Interviewer: The target is a response regulatory domain-containing protein from unclassified Nitrososphaerota, possibly a single domain of it.

Its sequence is: MSTHLRILIAEDEDKIAESYRIVLKSSGHEVKITKDGQSCVDAYMEELKRIRQERKPANYSKDQQVYTPFDVVLMDYRMPVMDGMEAARRILTAVPGQRIVFASAYLKETLLDSLRHLNRIIELISKPFSLDQLVAVVEDEHLYNQLQKLNVDC

The starting minibinder is: MKENIKYKILIKLIKRAFKLYRENGGDKKEIKKEFLSIVYELYKEAKKEVDEKVKKEFRELIKEVKSV

Computed backbone of the complex, before any changes:
């Protein structure tokens, strides 16, 4: 049985963002689209506020007191207004365990900048990628689970 | 050792990215150059901190990228 994921997407090009929404929704996921890094952070923080105001026991796991606002944040590395690195920094400051996946045509820059500027290993998917590959990466939590163990211990 | 685990995960991440690129039929010469640059830079830092098993994993990754 496939899991249902809540996915926040930051992608500034409308047709690309729509193609992501369509394929991810058809795979059974909930998707929210934002068009730049600032809008992404704003949507993230609004959802974080909402779930923190809900104090139902079903919203907690025994390993966490509060679920993350989204299961994954898919973030274009280069965006207008605020780039993906700064958006990721703000999100991870608020919720250190949030799964973030960068989409980038600049593989080396993206990887090294996240290590050097966020002091974190952040998942990435290199452009170009197919929509099937996007779904496969988003649904595969294996690397994220390993990263959670490493990042939490630090 | 924490650094051994860190670099093993980085190797897995790079392998996933490399596999995706090869599946999409991108410019092999440009991607080979980019992946070698990344791996060499990480290996230079890792050599100071990791055991021989992780060093071997880096060398095998370099060989894999070169074989394309």
């Amino acid at each position: 049985m496939s899991t249902h994921l809540r996915i926040l997407i930051a992608e500034d090009e409308d047709k690309i963002a729509e193609s992501y929404r369509i394929v991810l929704k058809s795979s059974g996921h909930e998707v929210k689209i934002t068009k730049d890094g600032q809008s992404c952070v704003d949507a993230y923080m609004e959802e974080l506020k909402r779930i923190r105001q809900e104090r139902k026991p079903a919203n907690y796991s025994k390993d966490q007191q509060v679920y993350t606002p989204f299961d994954v944040v898919l973030m274009d590395y280069r965006m207008p207004v605020m780039d993906g690195m700064e958006a990721a920094r703000r999100i991870l400051t608020a919720v250190p365990g949030q799964r973030i996946v960068f989409a980038s045509a600049y593989l080396k820059e993206t990887l090294l900048d996240s290590l050097r500027h966020l002091n974190r290993i952040i998942e990435l998917i290199s452009k170009p990628f197919s929509l099937d590959q996007l779904v496969a990466v988003v649904e595969d939590e294996h690397l994220y689970n390993q990263l959670q163990k490493l990042n939490v211990d630090c | 050792m924490k650094e051994n685990i860190k670099y093993k995960i980085l190797i897995k991440l790079i392998k996933r990215a490399f596999k995706l690129y090869r599946e999409n039929g991108g410019d092999k010469k440009e991607i080979k150059k980019e992946f070698l640059s990344i791996v060499y830079e990480l290996y230079k830092e890792a050599k100071k901190e990791v055991d021989e098993k992780v060093k071997k994993e880096f060398r095998e990754l370099i060989k894999e990228v070169k074989s394309v």

Where do they meet?

Designer: Two binder helices lie across target helices, a strand and adjoining loops, a largely hydrophobic surface with polar groups interspersed. The binder has 68 residues, so every higher number here belongs to the target. All structures and binding effects are computed, and only experiments could confirm them.

Interviewer: Each candidate is compared with the parent, the best design so far. What does L10M+L42F do?

Designer: It is predicted to impair binding. In the binder's first helix, L10 rests against target L115 and I121, whereas methionine finds no stable partner. In the second, F42 reaches L112, L115 and R116, but that gain apparently cannot offset the losses.

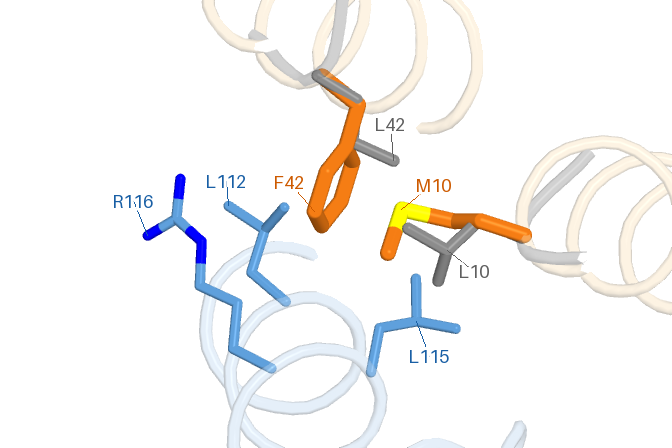
L10M+L42F near target L112, L115 and R116, with the parent overlaid on the new pose, old side chains gray, new ones orange and target residues blue. These views use one predicted model apiece and draw its polar contacts as dashes; the text counts only contacts that most of the models share.

Interviewer: And L10M+E41R?

Designer: Predicted affinity falls sharply, and no reliable bound arrangement emerges. Binder E41 forms salt bridges with target K108 and R116 in the parent, so arginine plausibly turns attraction into repulsion, though L10M may contribute.

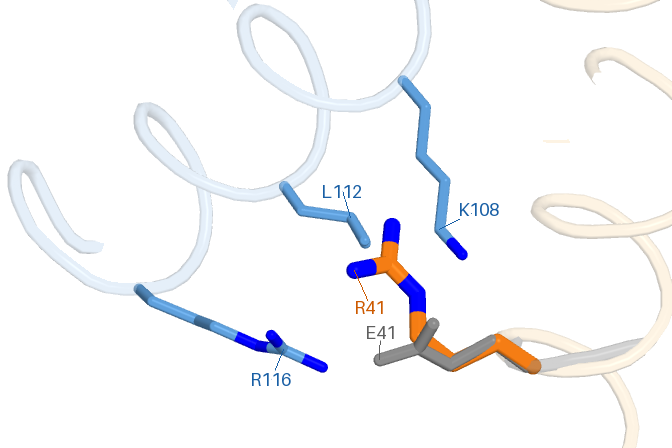
E41R overlaid on the parent's pose, beside target K108, L112 and R116.

Interviewer: What about I9L+I38A?

Designer: The predicted effect is positive, and this becomes the parent. L9 keeps target Q146, L147 and L150 while releasing I121. The smaller A38 keeps K108 but leaves L107, and binder L13 gains target L111. The helices may settle more comfortably, but neither substitution can be credited alone.

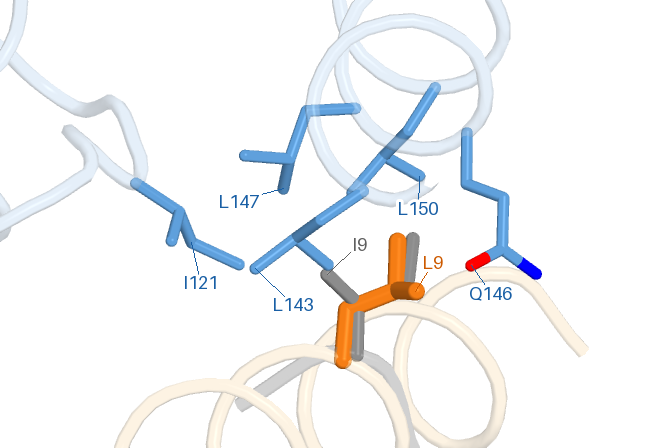
I9L among target I121, L143, Q146, L147 and L150.

Interviewer: How does L9A+L42F fare?

Designer: It is predicted to impair binding severely. Alanine only grazes the patch that leucine covers, probably because it is too short. F42 broadens contact from target L112 to L111 and L115 as well, without rescuing the pair.

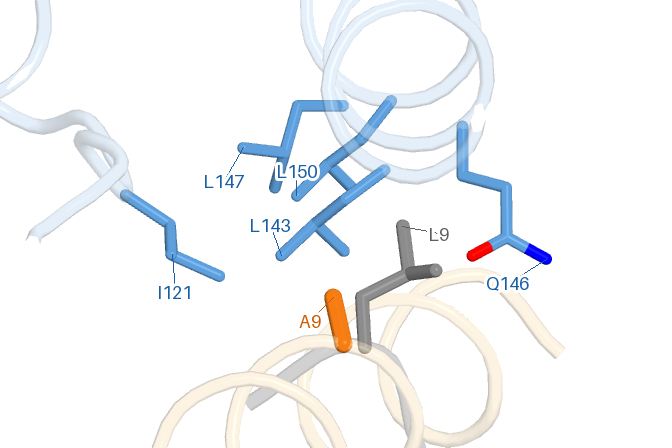
L9A facing target I121, L143, Q146, L147 and L150.

Interviewer: And L9I+L42G?

Designer: The predicted effect is strongly negative. I9 trades target L150 for I121, and G42 loses L112. Since the starting design also has isoleucine, suspicion falls on glycine, which removes a side chain and tends to destabilize helices.

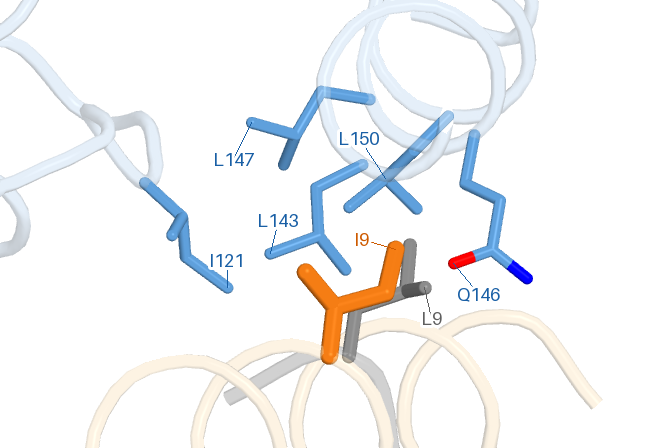
L9I beside target I121, Q146, L147 and L150.

Interviewer: What happens with I31Q+F35I?

Designer: Predicted affinity rises, and both substitutions carry forward. Q31 brushes target S126, K127 and P128, where I31 has no lasting contact. I35 retains target L107, which binder A17 and A38 now also touch. Removing the bulky ring may let both helices close around that leucine.

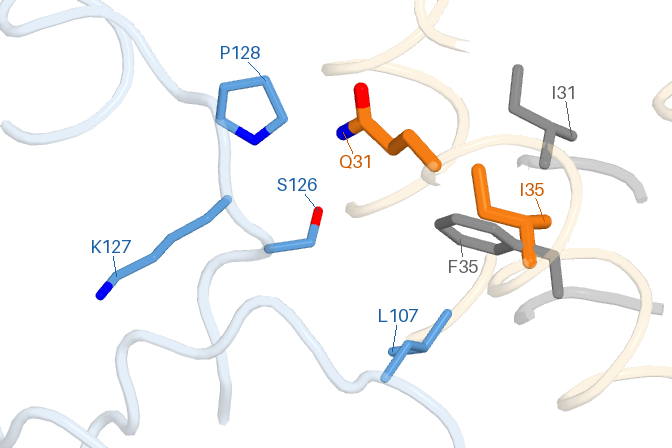
I31Q+F35I with target L107, S126, K127 and P128.

Interviewer: What about L20F+L42F?

Designer: Predicted binding is essentially unchanged, so the parent stays. F20 adds target V137 to I125 and Q133, and F42 engages L111, L112 and L115. Binder L10 and L13 lose some partners, perhaps cancelling those gains.

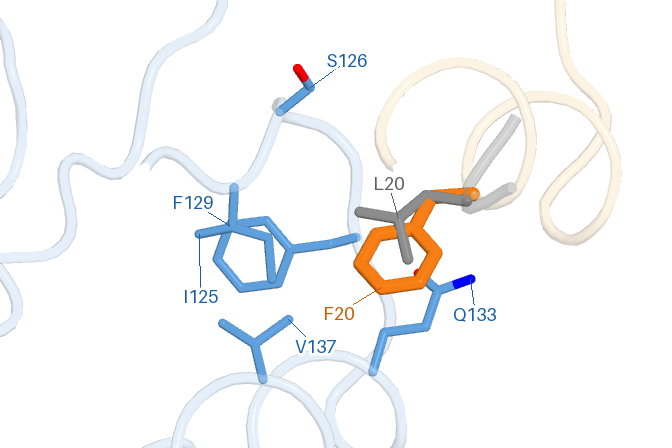
L20F near target I125, Q133 and V137.

Interviewer: And L20P+E45V?

Designer: Predicted affinity falls steeply. P20 exchanges target I125 for F129, while V45 loses glutamate's marginal contacts with L112 and R116. Proline cannot donate a backbone hydrogen bond, so distortion of the first helix is the likelier cause.

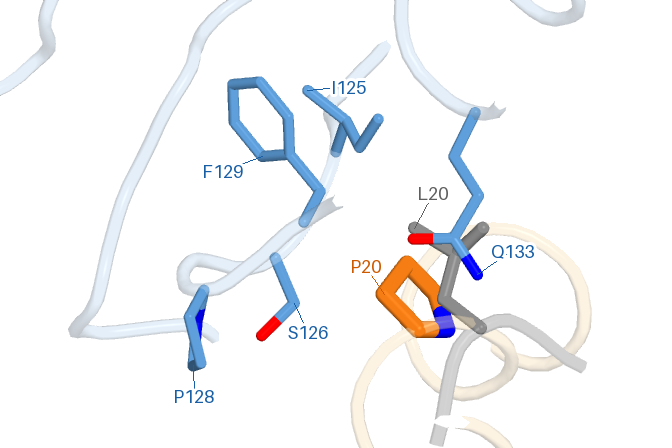
L20P beside target I125, F129 and Q133.

Interviewer: What does N24L+L42F do?

Designer: It is predicted to improve binding and becomes the parent. N24 hydrogen-bonds to target Q133 and the backbone of P128, whereas leucine nestles against both residues. F42 turns glancing contact into packing against L111, L112 and L115. Added hydrophobic burial may explain the gain, although earlier pairs containing F42 show that the ring guarantees nothing.

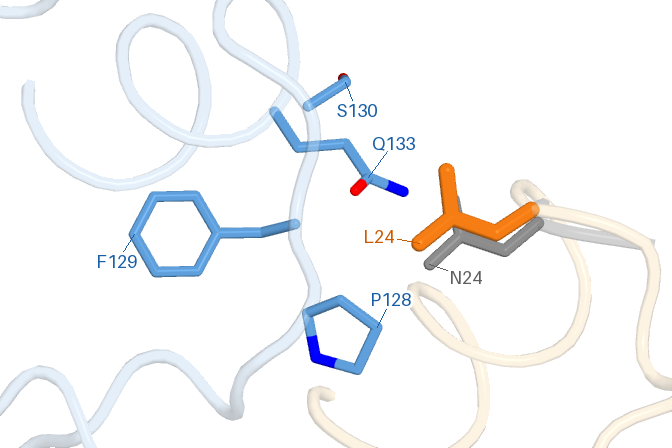
N24L with target P128, F129, S130 and Q133.

Interviewer: How about L9F+F42M?

Designer: The predicted effect is very negative, with no dependable placement of the binder. A ring may be too bulky where L9 meets target Q146, L147 and L150, and methionine may cover the target's leucines less well than F42.

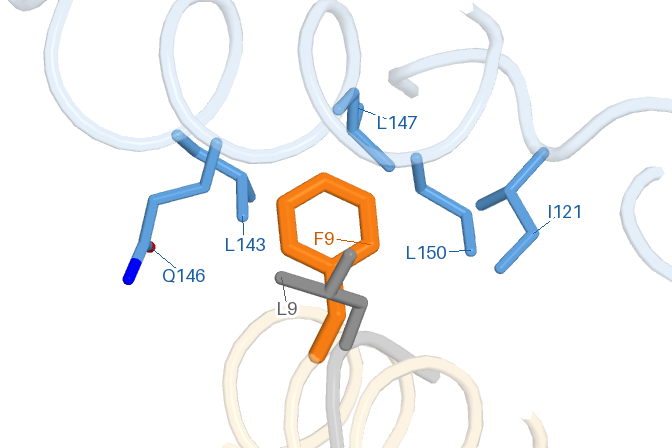
L9F superimposed on the parent's pose, near target Q146, L147 and L150.

Interviewer: And L13F+E41M?

Designer: Predicted affinity falls a long way, which the contacts do not explain. L13 touches target E123, L124 and L143; phenylalanine loses L124 but adds L111, I121, I122 and L147. M41 keeps glutamate's partners, K108 and L112. Touching more residues need not mean fitting better.

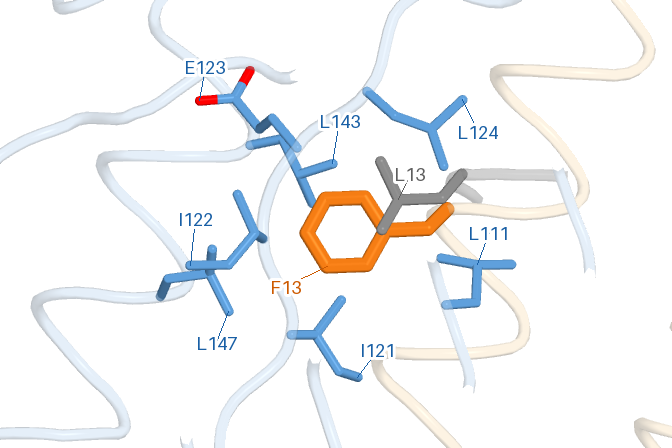
L13F among target L111, I121, E123, L143 and L147.

Interviewer: What comes of L20N+G26V?

Designer: The predicted effect is neutral, and neither is kept. N20 loses target I125 but holds Q133. In the binder's loop, V26 makes a new contact with P128, and binder Y21 gains hydrogen bonds to S126 and the K127 backbone, possibly compensating.

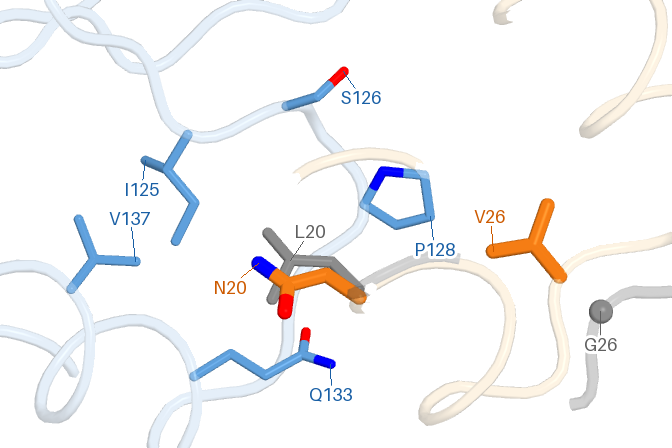
L20N+G26V near target I125, S126, P128 and Q133.

Interviewer: And K2R+E45L?

Designer: Predicted affinity holds level, leaving the parent in place. R2 hydrogen-bonds to the backbone of target L150, a residue lysine only skims. L45 brushes L112, where glutamate has no stable contact. These positions seem peripheral.

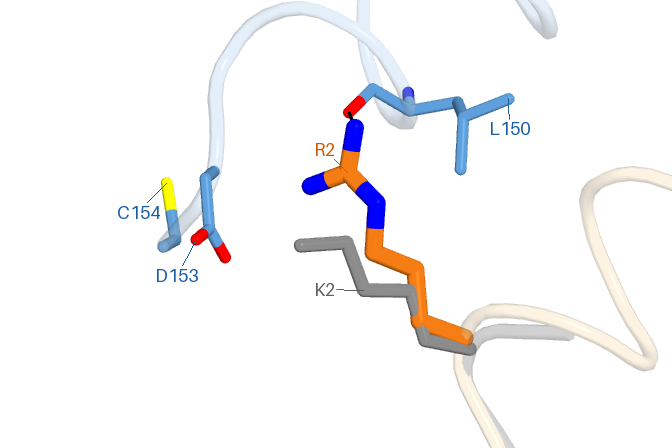
K2R beside target L150, D153 and C154.

Interviewer: What about L13R+A17G?

Designer: This pair is predicted to impair binding greatly, and the complex has no trustworthy geometry. Arginine would bring charge into leucine's partly hydrophobic site by target E123, L124 and L143. Glycine removes the methyl group that meets L107 and may loosen the helix.

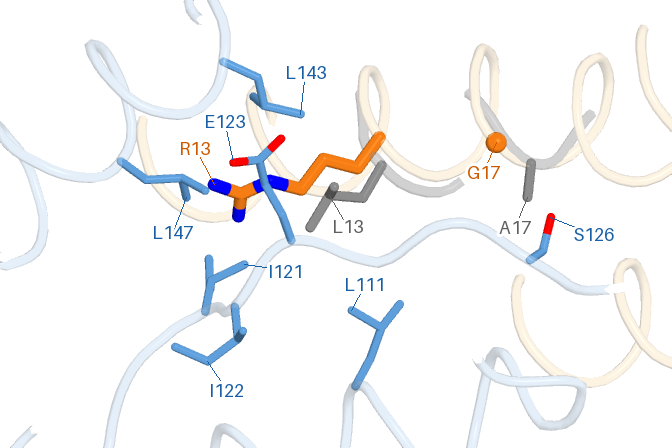
L13R+A17G overlaid on the parent's pose, near target L111, E123 and L143.

Interviewer: How does K12R+L20M compare?

Designer: Predicted binding stays about the same, and so the parent remains. R12 reproduces lysine's contact with target L143 and its hydrogen bond to Q146. M20 preserves I125 and Q133 while adding F129. Both look like conservative exchanges.

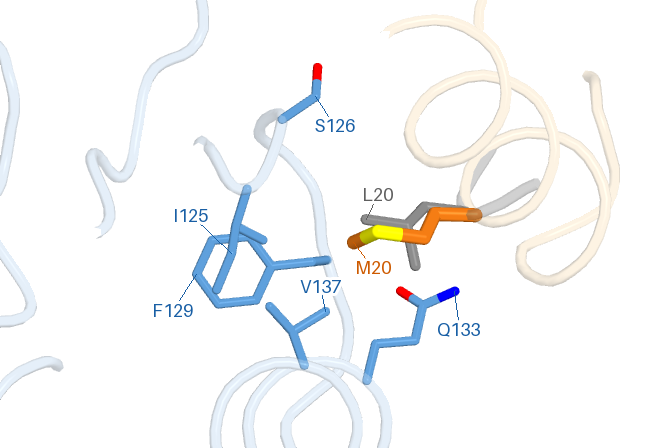
L20M with target I125, F129 and Q133.

Interviewer: And L20W+E34Q?

Designer: The predicted effect is large and negative. W20 keeps target I125 and Q133 and adds V137, much as the tolerated phenylalanine does. Q34, however, loses glutamate's hydrogen bonds to the L107 and K108 backbone and its contact with Y106. A carboxylate probably suits those backbone groups better, though tryptophan's bulk could also matter.

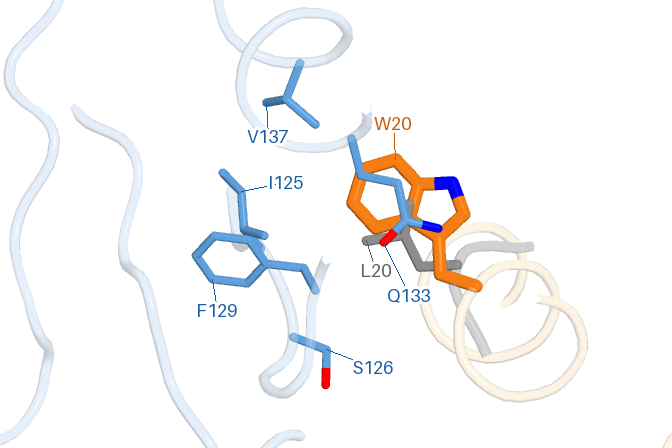
L20W beside target I125, Q133 and V137.

Interviewer: What does L10F+R16V give?

Designer: Predicted affinity falls heavily, and the binder's position becomes uncertain. Phenylalanine may crowd the place L10 occupies between target L111, L115 and I121. Valine cannot make arginine's salt bridge to E123 and is less suited to a helix.

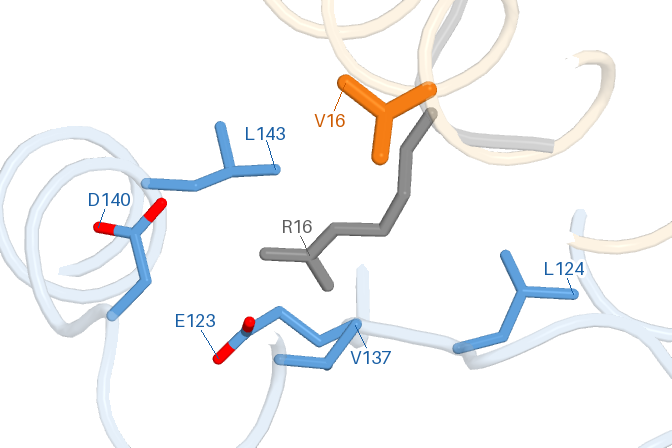
R16V placed on the parent's pose, near target E123, V137 and D140.

Interviewer: And L24V+F42L?

Designer: It is predicted to impair binding. The shorter V24 scarcely reaches target P128 and Q133, and L42 keeps L112 but loses L111 and L115. Both stay hydrophobic, suggesting that reach matters too.

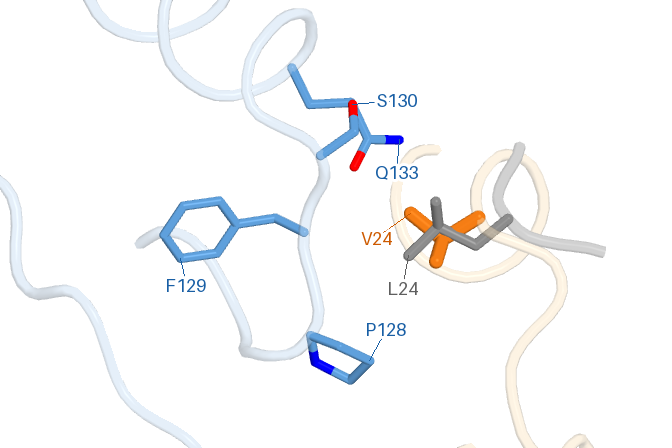
L24V facing target P128, F129, S130 and Q133.

Interviewer: What about R16M+Q31M?

Designer: There is no appreciable predicted change, and the parent is retained. M16 gives up target V137 and the E123 salt bridge, but also removes a positive charge near target R99. M31 adds S126 to glutamine's contact with P128. These effects may balance, so the salt bridge appears dispensable here.

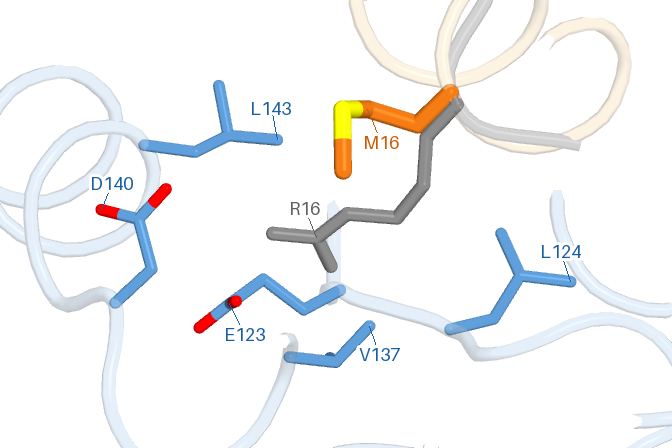
R16M near target E123, V137 and D140.

Interviewer: Which design comes out best overall?

Designer: The one carrying I9L+N24L+I31Q+F35I+I38A+L42F. Its predicted binding is far better than the starting design's, and its interface is modelled with confidence.

Its sequence is: MKENIKYKLLIKLIKRAFKLYRELGGDKKEQKKEILSAVYEFYKEAKKEVDEKVKKEFRELIKEVKSV

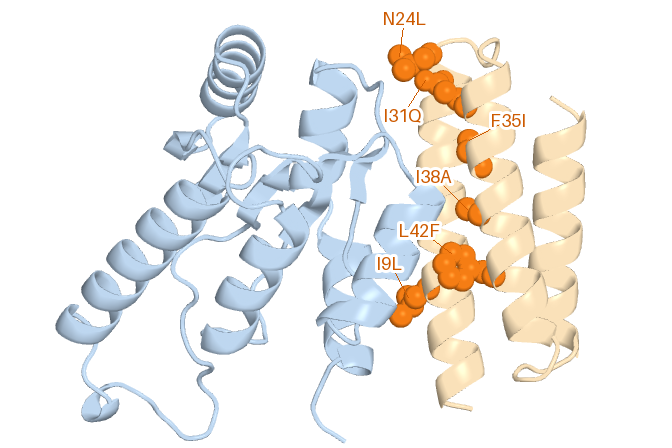
The final complex, with the target pale blue, the binder pale orange and substituted side chains as orange spheres.

Interviewer: So what does this target want from a binder?

Designer: The predictions favor leucines along the first helix: L9 against target L147 and L150, L10 against L111, L115 and I121, L13 by L124 and L143, and L24 at P128 and Q133. They favor compact binder residues A17, I35 and A38 around target L107. On the second helix, they support E34 for backbone hydrogen bonds and, alongside L24, an aromatic F42 over target L111, L112 and L115.

Binder positions 2, 12, 16, 20, 26, 31 and 45 allow some variety. The predictions discourage rings at 9, 10 and 13, methionine at 10, alanine at 9, arginine at 13 or 41, tryptophan at 20, and glycine or proline within the helices. Because the substitutions come in pairs, each single-position preference remains an inference.